# Nanobody variants against a bacterial DUF2384 domain-containing protein

Target sequence: MIQAEKIAEVMGVTCRIHSLFDLAETVAHGLPKKALQATIKHLTLDSETAKLISNQLVPPATFKRRKTRLSPQESERVERLARVYATALDVWDDDDDTRQFLFAPHAMLNQKRPIDVAFTELGARQIEQILSNIKYGLPA

Starting nanobody, numbered sequentially along the chain: QLQLVESGGGLVQAGGSMRLSCAASGSIRLSWVGWHRQAPGKQRELVAAILSTTTRYDDSVKGRFTISRDNTKNTVYLQMNSLKVEDTAVYYCARHDIPRDFRTYWGQGTQVTVSS

Computed backbone of the complex, before any changes:
């Protein structure tokens, strides 16, 4: 299981997050607006892709109305993608390799991309299981 | 489709060194790539594997063998130093495509013979 500090680093929200409990409390209270941009910057360097994912996580009109924090529901969606990214980064320890995995079609996902599957909690769990199998499941 | 071609094997005296190469016809990024060996009458066993910068070695070769890779040439290397007679085997390059389809792709093997 990926450490909460690693998820917080992806979201640019490192202060006072030392456990999954701290992370859950922060998400329930609402992540700072900056967490959206910080997470997107890890996910992709392509501006059009960044815009599409950002709009899917928090619609532009809604984001404009937020003063300082995202809603709990928006924060949950941001944390989910940050968690998947942090988990993949733990496997390859390289942003480019991590992005290459997330954005390439995968046979075990019926040729869907891991990033697209990760927009739901069950999909994110499936991606995290695949990542665990990669890191720890070297075939004998 | 994916092809793995080993080279570098041969005869070497105990205490000597040898470098194996494995050229892949496609990308080796994201996958565990490595070397297995099979001595006569024995099962094929893992020798060394690399994923990104993470390496794994069989205990019998730690400190003597070094695995490395060049992603731009889609090539993985095994530097074998301080060779022993018990290292004699057919060495197979393998790519474990866990990130995509969980299949293992094997090369044809190259013979390494260590004489006393």
């Amino acid at each position: 299981m990926i450490q909460a500090e690693k998820i917080a680093e992806v979201m640019g929200v490192t202060c006072r997050i030392h456990s999954l409990f701290d992370l859950a409390e922060t998400v329930a209270h609402g992540l700072p607006k900056k967490a959206l941009q910080a997470t997107i910057k890890h996910l992709t360097l392509d501006s059009e892709t960044a815009k599409l994912i950002s709009n899917q996580l928090v619609p532009p009109a809604t984001f404009k109305r937020r003063k300082t924090r995202l809603s709990p529901q928006e924060s949950e969606r941001v944390e989910r993608l940050a968690r998947v990214y942090a988990t993949a980064l733990d496997v390859w320890d390289d942003d480019d390799d991590t992005r290459q995995f997330l954005f390439a079609p995968h046979a075990m996902l019926n040729q869907k991309r891991p990033i697209d599957v990760a927009f739901t909690e069950l999909g994110a769990r499936q991606i995290e299981q695949i990542l665990s199998n990669i890191k720890y499941g070297l075939p004998a | 489709q994916l092809q793995l071609v080993e080279s570098g094997g041969g005869l070497v005296q105990a205490g000597g060194s040898m470098r194996l190469s494995c050229a892949a016809s496609g990308s080796i990024r994201l996958s565990w790539v490595g070397w297995h060996r099979q001595a006569p009458g024995k099962q094929r066993e893992l020798v060394a594997a690399i994923l990104s910068t993470t390496t794994r070695y069989d205990d019998s070769v730690k400190g003597r063998f070094t695995i490395s890779r060049d992603n731009t040439k889609n090539t993985v290397y095994l530097q074998m130093n301080s060779l022993k007679v018990e290292d004699t085997a057919v060495y197979y390059c393998a790519r474990h495509d866990i990130p995509r389809d969980f299949r293992t792709y094997w090369g044809q093997g190259t013979q390494v013979t260590v004489s006393s």

All structures and outcomes here were computed rather than measured, with each effect judged by comparing predicted interfaces.

## 1. S52→G

S52→G, applied to the nanobody's CDR2, yielded a binder predicted to be tighter. Serine had rested against target W92 and hydrogen-bonded to its backbone, whereas glycine only grazed it. Lost contacts do not explain a gain, though glycine's backbone freedom may have let the loop settle more comfortably. This mutant became the baseline.

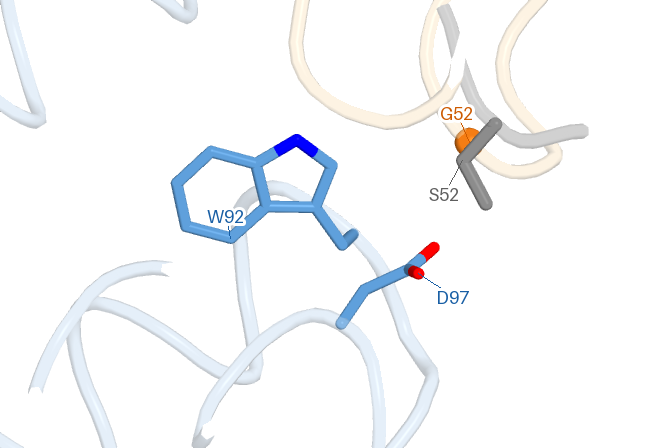
S52→G beside target W92 and D97, with the old side chain in gray, the new one in orange and target residues in blue. Each close-up shows one of several predicted models, with close polar atoms joined by dashes; the text counts only contacts that most of the models share.

## 2. P99→I/F102→Y

Predictions for the CDR3 pair P99→I/F102→Y placed it above the baseline. Proline had made no consistent contact, while isoleucine lay against target H106 and formed a backbone-to-backbone hydrogen bond with A107. Unlike proline, isoleucine has a backbone NH available for such pairing. Phenylalanine had only brushed target N133, but tyrosine covered H106, A107 and M108.

The binder also shifted, its T53 gaining a hydrogen bond to target D93 and its L30 losing one to target W92. Neither change could be credited alone, and both were carried forward.

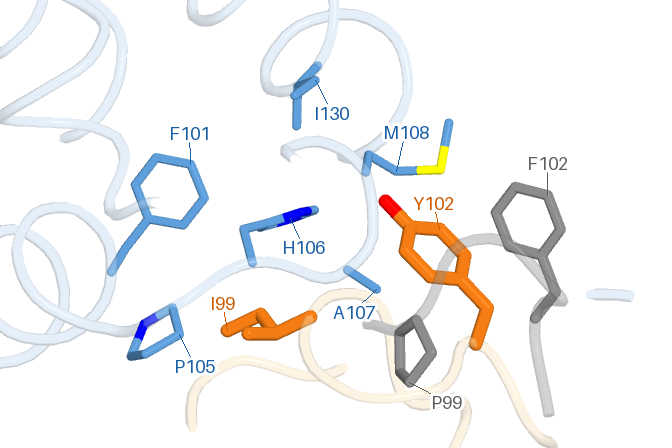
P99→I/F102→Y near target F101, H106, A107 and M108, with the old binder laid onto the new pose.

## 3. L30→V/H96→L

Here L30→V/H96→L sharply lowered predicted binding. In CDR1, valine kept leucine's contacts with target W92, D97 and Q100 and added a backbone hydrogen bond to W92. In CDR3, leucine scarcely reached target P139, against which histidine had rested. The hydrogen bond from binder T53 to target D93 also disappeared. Either change could have been responsible, and neither was kept.

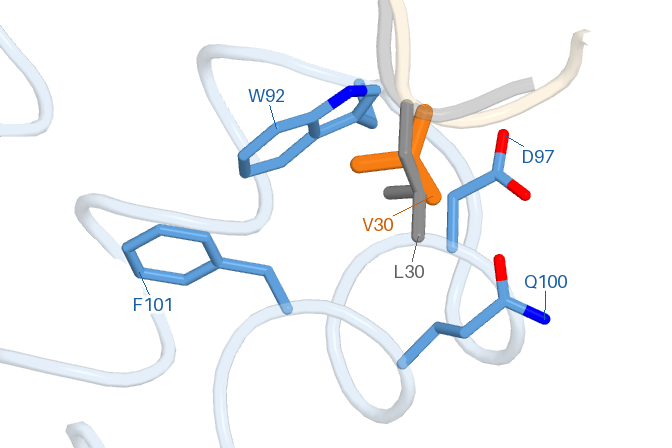
L30→V among target W92, D97, Q100 and F101.

## 4. R56→K

Against the target, the R56→K mutant was predicted to perform on par with the baseline. This CDR2 arginine had only skimmed target Y136, G137 and L138. Lysine leaned on L138 and hydrogen-bonded to the backbone of G137, with no clear benefit. Both side chains are long and positively charged, which probably made them interchangeable. Arginine stayed.

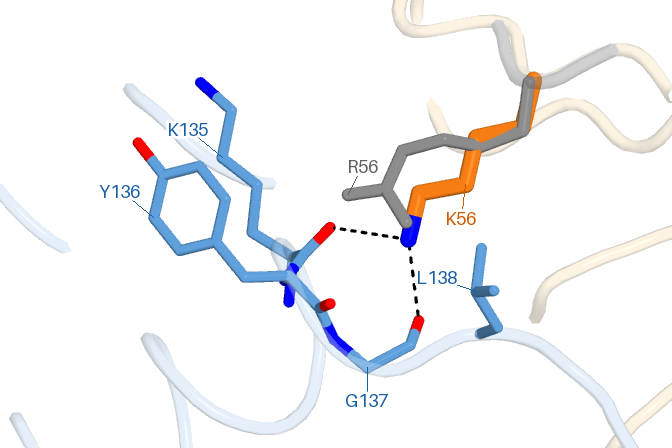
R56→K alongside target K135, Y136, G137 and L138.

## 5. R56→L

For R56→L, the computed verdict on binding was strongly unfavorable. Leucine made only glancing contact with target L138 and P139, while binder H36 gained a hydrogen bond to the backbone of target A140. Arginine had touched little too, so contacts did not account for the drop. Loss of the positive charge, which lysine had preserved, was a plausible cause. The baseline stood.

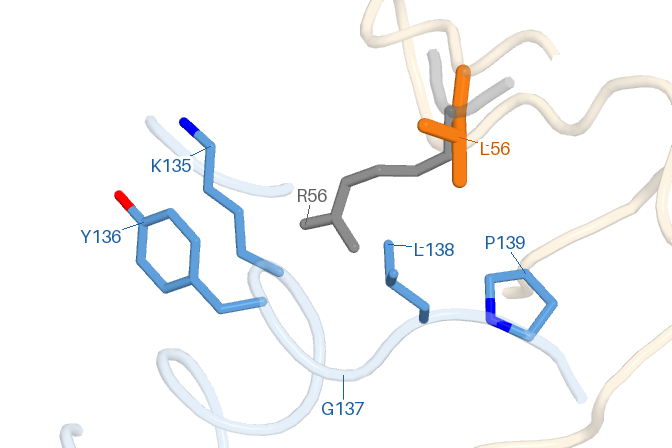
R56→L alongside the target stretch from K135 to P139.

## 6. R56→E

Predicted affinity following R56→E fell far below that of the baseline, and the change was discarded. Glutamate sat against target L138 more fully than arginine had, so lack of contact was an unlikely explanation. Taken with lysine and leucine, this suggested that position 56 needed positive charge, which can act at a distance without a salt bridge.

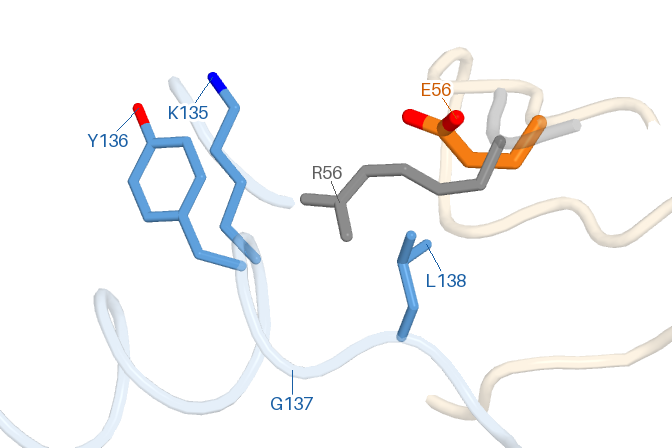
R56→E alongside target K135, Y136, G137 and L138.

## 7. R29→A

R29→A, applied to CDR1, yielded a binder predicted to be much looser. Arginine had formed salt bridges with target D94 and D97, whereas alanine, short and uncharged, hardly reached D97. New packing between binder L30 and target F101 apparently could not make up for leaving this acidic patch without its partner. Arginine was retained.

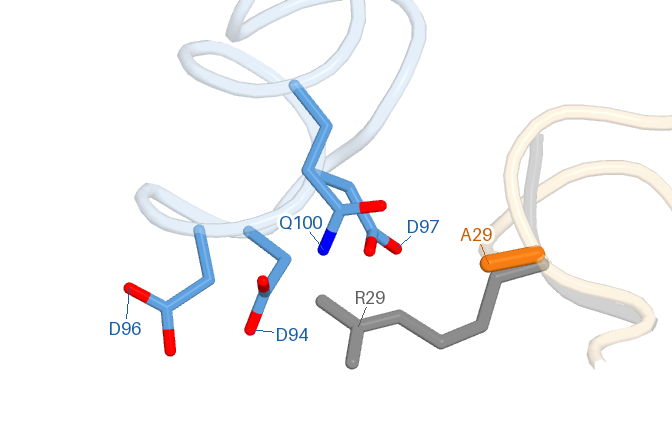
R29→A facing target D94, D96, D97 and Q100.

## 8. I99→L

Modelling of I99→L placed it level with the baseline. Like isoleucine, leucine lay against target H106 and paired its backbone with that of A107. Elsewhere, binder R56 gained a hydrogen bond to the backbone of target Y136. The branching of this hydrophobic CDR3 side chain seemed to matter little, and isoleucine stayed.

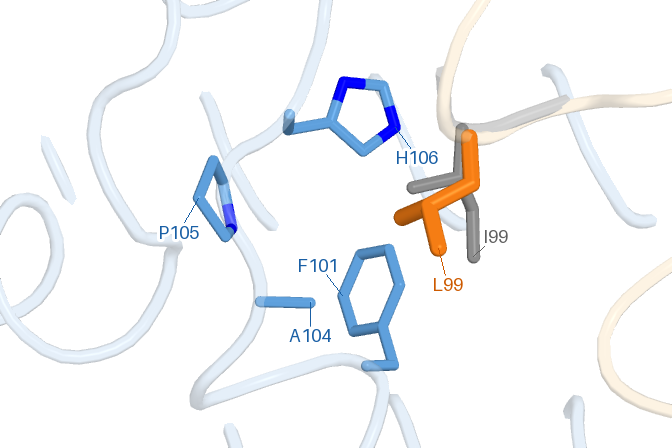
I99→L near target F101, A104, P105 and H106.

## 9. I98→V

Here I98→V raised predicted binding. Shorter by one carbon, the CDR3 valine kept the contact with target I134 and the backbone hydrogen bond to H106, but gave up the contact with W92. Binder H36, in the framework, gained a hydrogen bond to the backbone of target A140. The smaller side chain may have eased crowding, although the contacts did not establish this. The mutant became the new baseline.

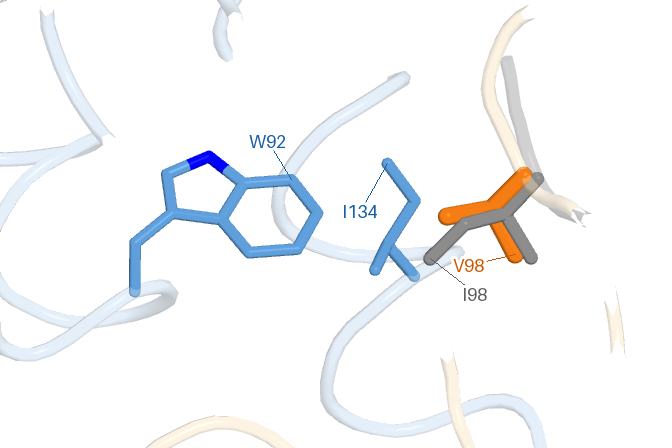
I98→V beside target W92 and I134.

## 10. H96→F

Against the target, the H96→F mutant performed worse than the baseline in the predictions. Both rings rested on target P139. Binder L46 gained contact with target L138, while binder H36 lost its bond to target A140. Phenylalanine is larger and lacks histidine's polar nitrogens, so this CDR3 site may have preferred a compact, polar ring. That would also fit the earlier mutant containing H96→L. Histidine was kept.

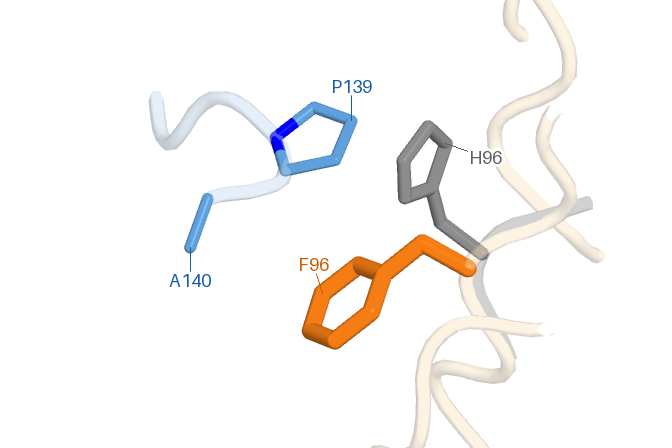
H96→F beside target P139 and A140.

## 11. D101→S

For D101→S, the computed binding verdict was neutral. Aspartate and serine alike only grazed target A107, suggesting that this CDR3 side chain contributed little. Binder W32 gained contact with target L138, and binder H36 again lost its bond to target A140, so that bond did not appear essential. The baseline was unchanged.

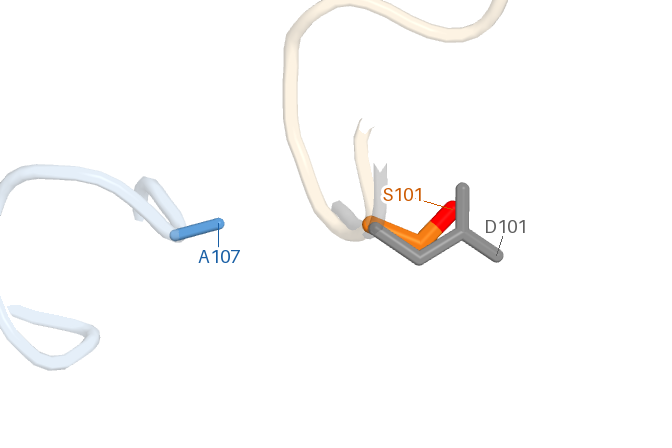
D101→S near target A107.

## 12. T53→R

Predicted affinity following T53→R was maintained at about the baseline level. The CDR2 threonine had lain against target D93 and hydrogen-bonded to it, partly through backbone. Arginine stayed against D93 but replaced the hydrogen bonding with a salt bridge. One polar interaction seemingly paid for the other, and threonine remained.

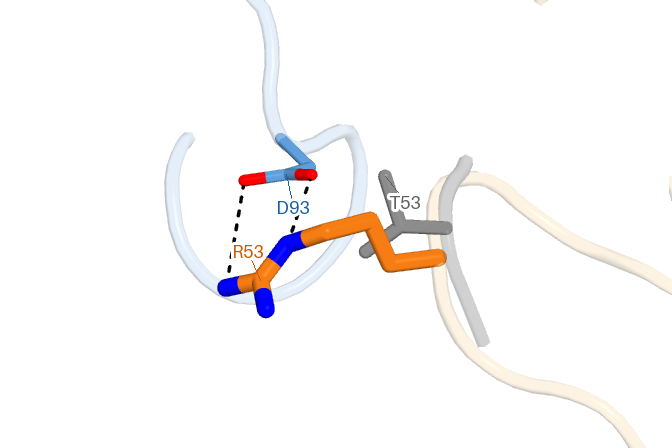
T53→R beside target D93.

## 13. R56→I/I99→W

R56→I/I99→W yielded a binder expected to hold the target far more loosely. At position 56, isoleucine preserved the contact with target L138 but removed the charge. At 99, tryptophan kept target F101, H106 and A107 as partners and exchanged W92 for Q100 and A104, while neighboring binder V98 lost its backbone hydrogen bond to H106.

The earlier mutants at 56 suggested that losing the charge could have sufficed, so the effect of tryptophan's bulk remained uncertain. Neither change was kept.

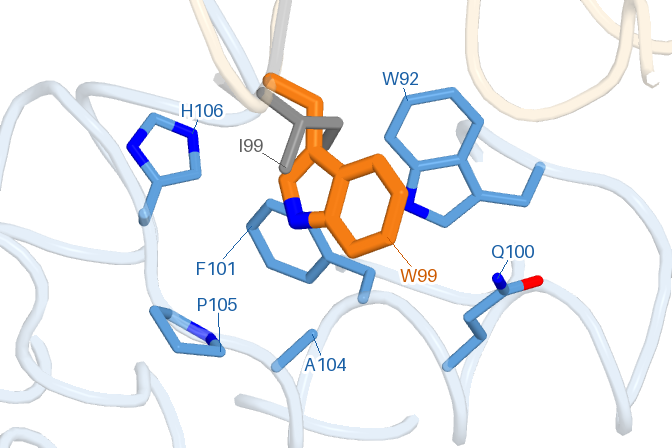
I99→W among target W92, Q100, F101, A104, P105 and H106.

## 14. Y102→P

Predictions for Y102→P placed it far below the baseline. Tyrosine had spanned target H106, A107 and M108, whereas proline merely brushed A107. Binder I99 also lost contact with target W92, and binder T53 lost its backbone hydrogen bond to target D93. Removing the broad aromatic surface probably hurt, and proline's rigid backbone may also have distorted CDR3. Tyrosine stayed.

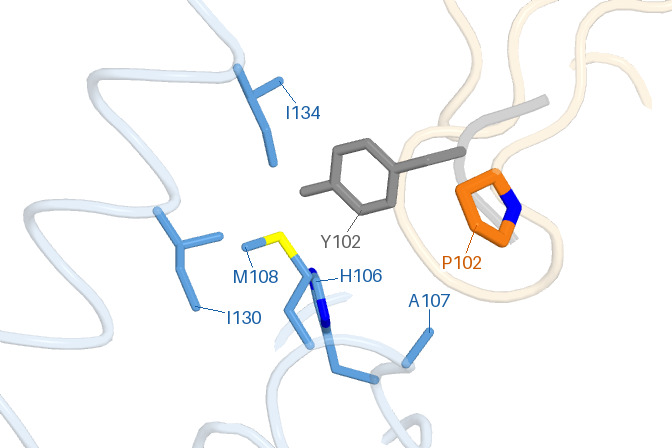
Y102→P near target H106, A107, M108, I130 and I134.

## 15. L51→Q/T53→Y

Here the CDR2 pair L51→Q/T53→Y greatly lowered modelled binding. Leucine had bridged the hydrophobic target residues W92 and I134. Glutamine kept W92 and hydrogen-bonded to the backbone of target V91, but lost I134. Tyrosine kept threonine's packing and backbone hydrogen bond with target D93, but not its other hydrogen bond. A polar group in a hydrophobic spot, a poorer partner for D93, or both could have caused the loss. The pair was discarded.

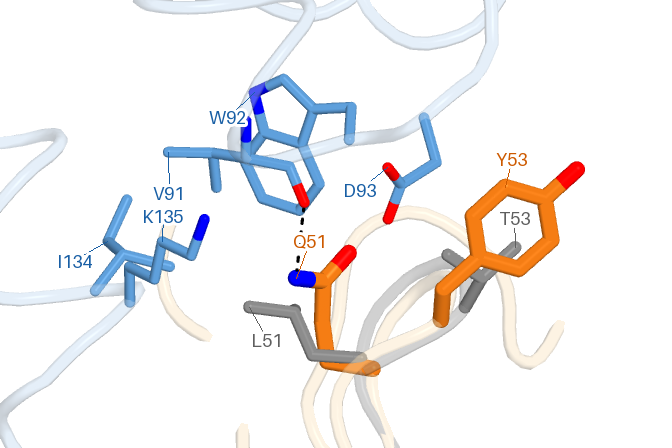
L51→Q/T53→Y near target V91, W92, D93, I134 and K135.

## 16. R29→Y

Against the target, the R29→Y mutant was predicted to perform far worse than the baseline. Arginine's salt bridge with target D97 gave way to faint contact with D97 and Q100, and binder T53 lost its backbone hydrogen bond to target D93. Since neither small alanine nor large tyrosine could replace it, this CDR1 arginine probably mattered for its charge. It was retained.

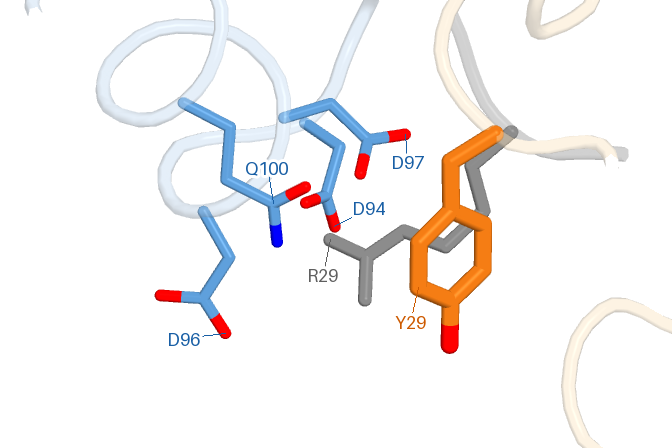
R29→Y facing target D94, D96, D97 and Q100.

## What this target wants from a binder

The best design carried S52→G/I98→V/P99→I/F102→Y. It ranked far above the starting nanobody, and its interface was predicted with confidence.

Final sequence: QLQLVESGGGLVQAGGSMRLSCAASGSIRLSWVGWHRQAPGKQRELVAAILGTTTRYDDSVKGRFTISRDNTKNTVYLQMNSLKVEDTAVYYCARHDVIRDYRTYWGQGTQVTVSS

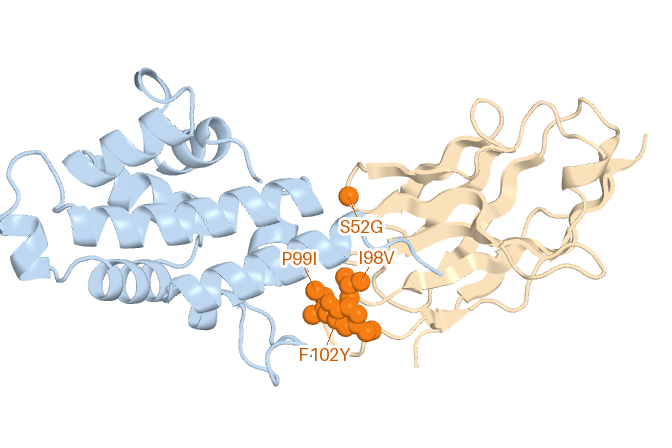
The whole final complex, with the target in pale blue, the binder in pale orange and side chains that differ from the start as orange spheres.

The predictions favored positive charge at two binder positions: arginine at 29, facing the acidic patch around target D97, and arginine or lysine at 56, near target L138. At 53 they accepted either threonine or arginine as a polar partner for target D93.

Hydrophobic contact came from binder L30 and L51 around target W92, and from L51 and V98 against target I134. Smaller residues were favored at two sites, glycine over serine at 52 and valine over isoleucine at 98. Along the target loop from H106 to M108, the preferred combination was isoleucine or leucine at binder position 99, paired with the backbone of target A107, and tyrosine at 102. Binder W32 and H96 rested against target P139.

The predictions argued against neutral residues at 29, hydrophobic or acidic ones at 56, phenylalanine at 96 and proline at 102. They also disfavored L30→V/H96→L, R56→I/I99→W and L51→Q/T53→Y, although these changes were judged only as pairs.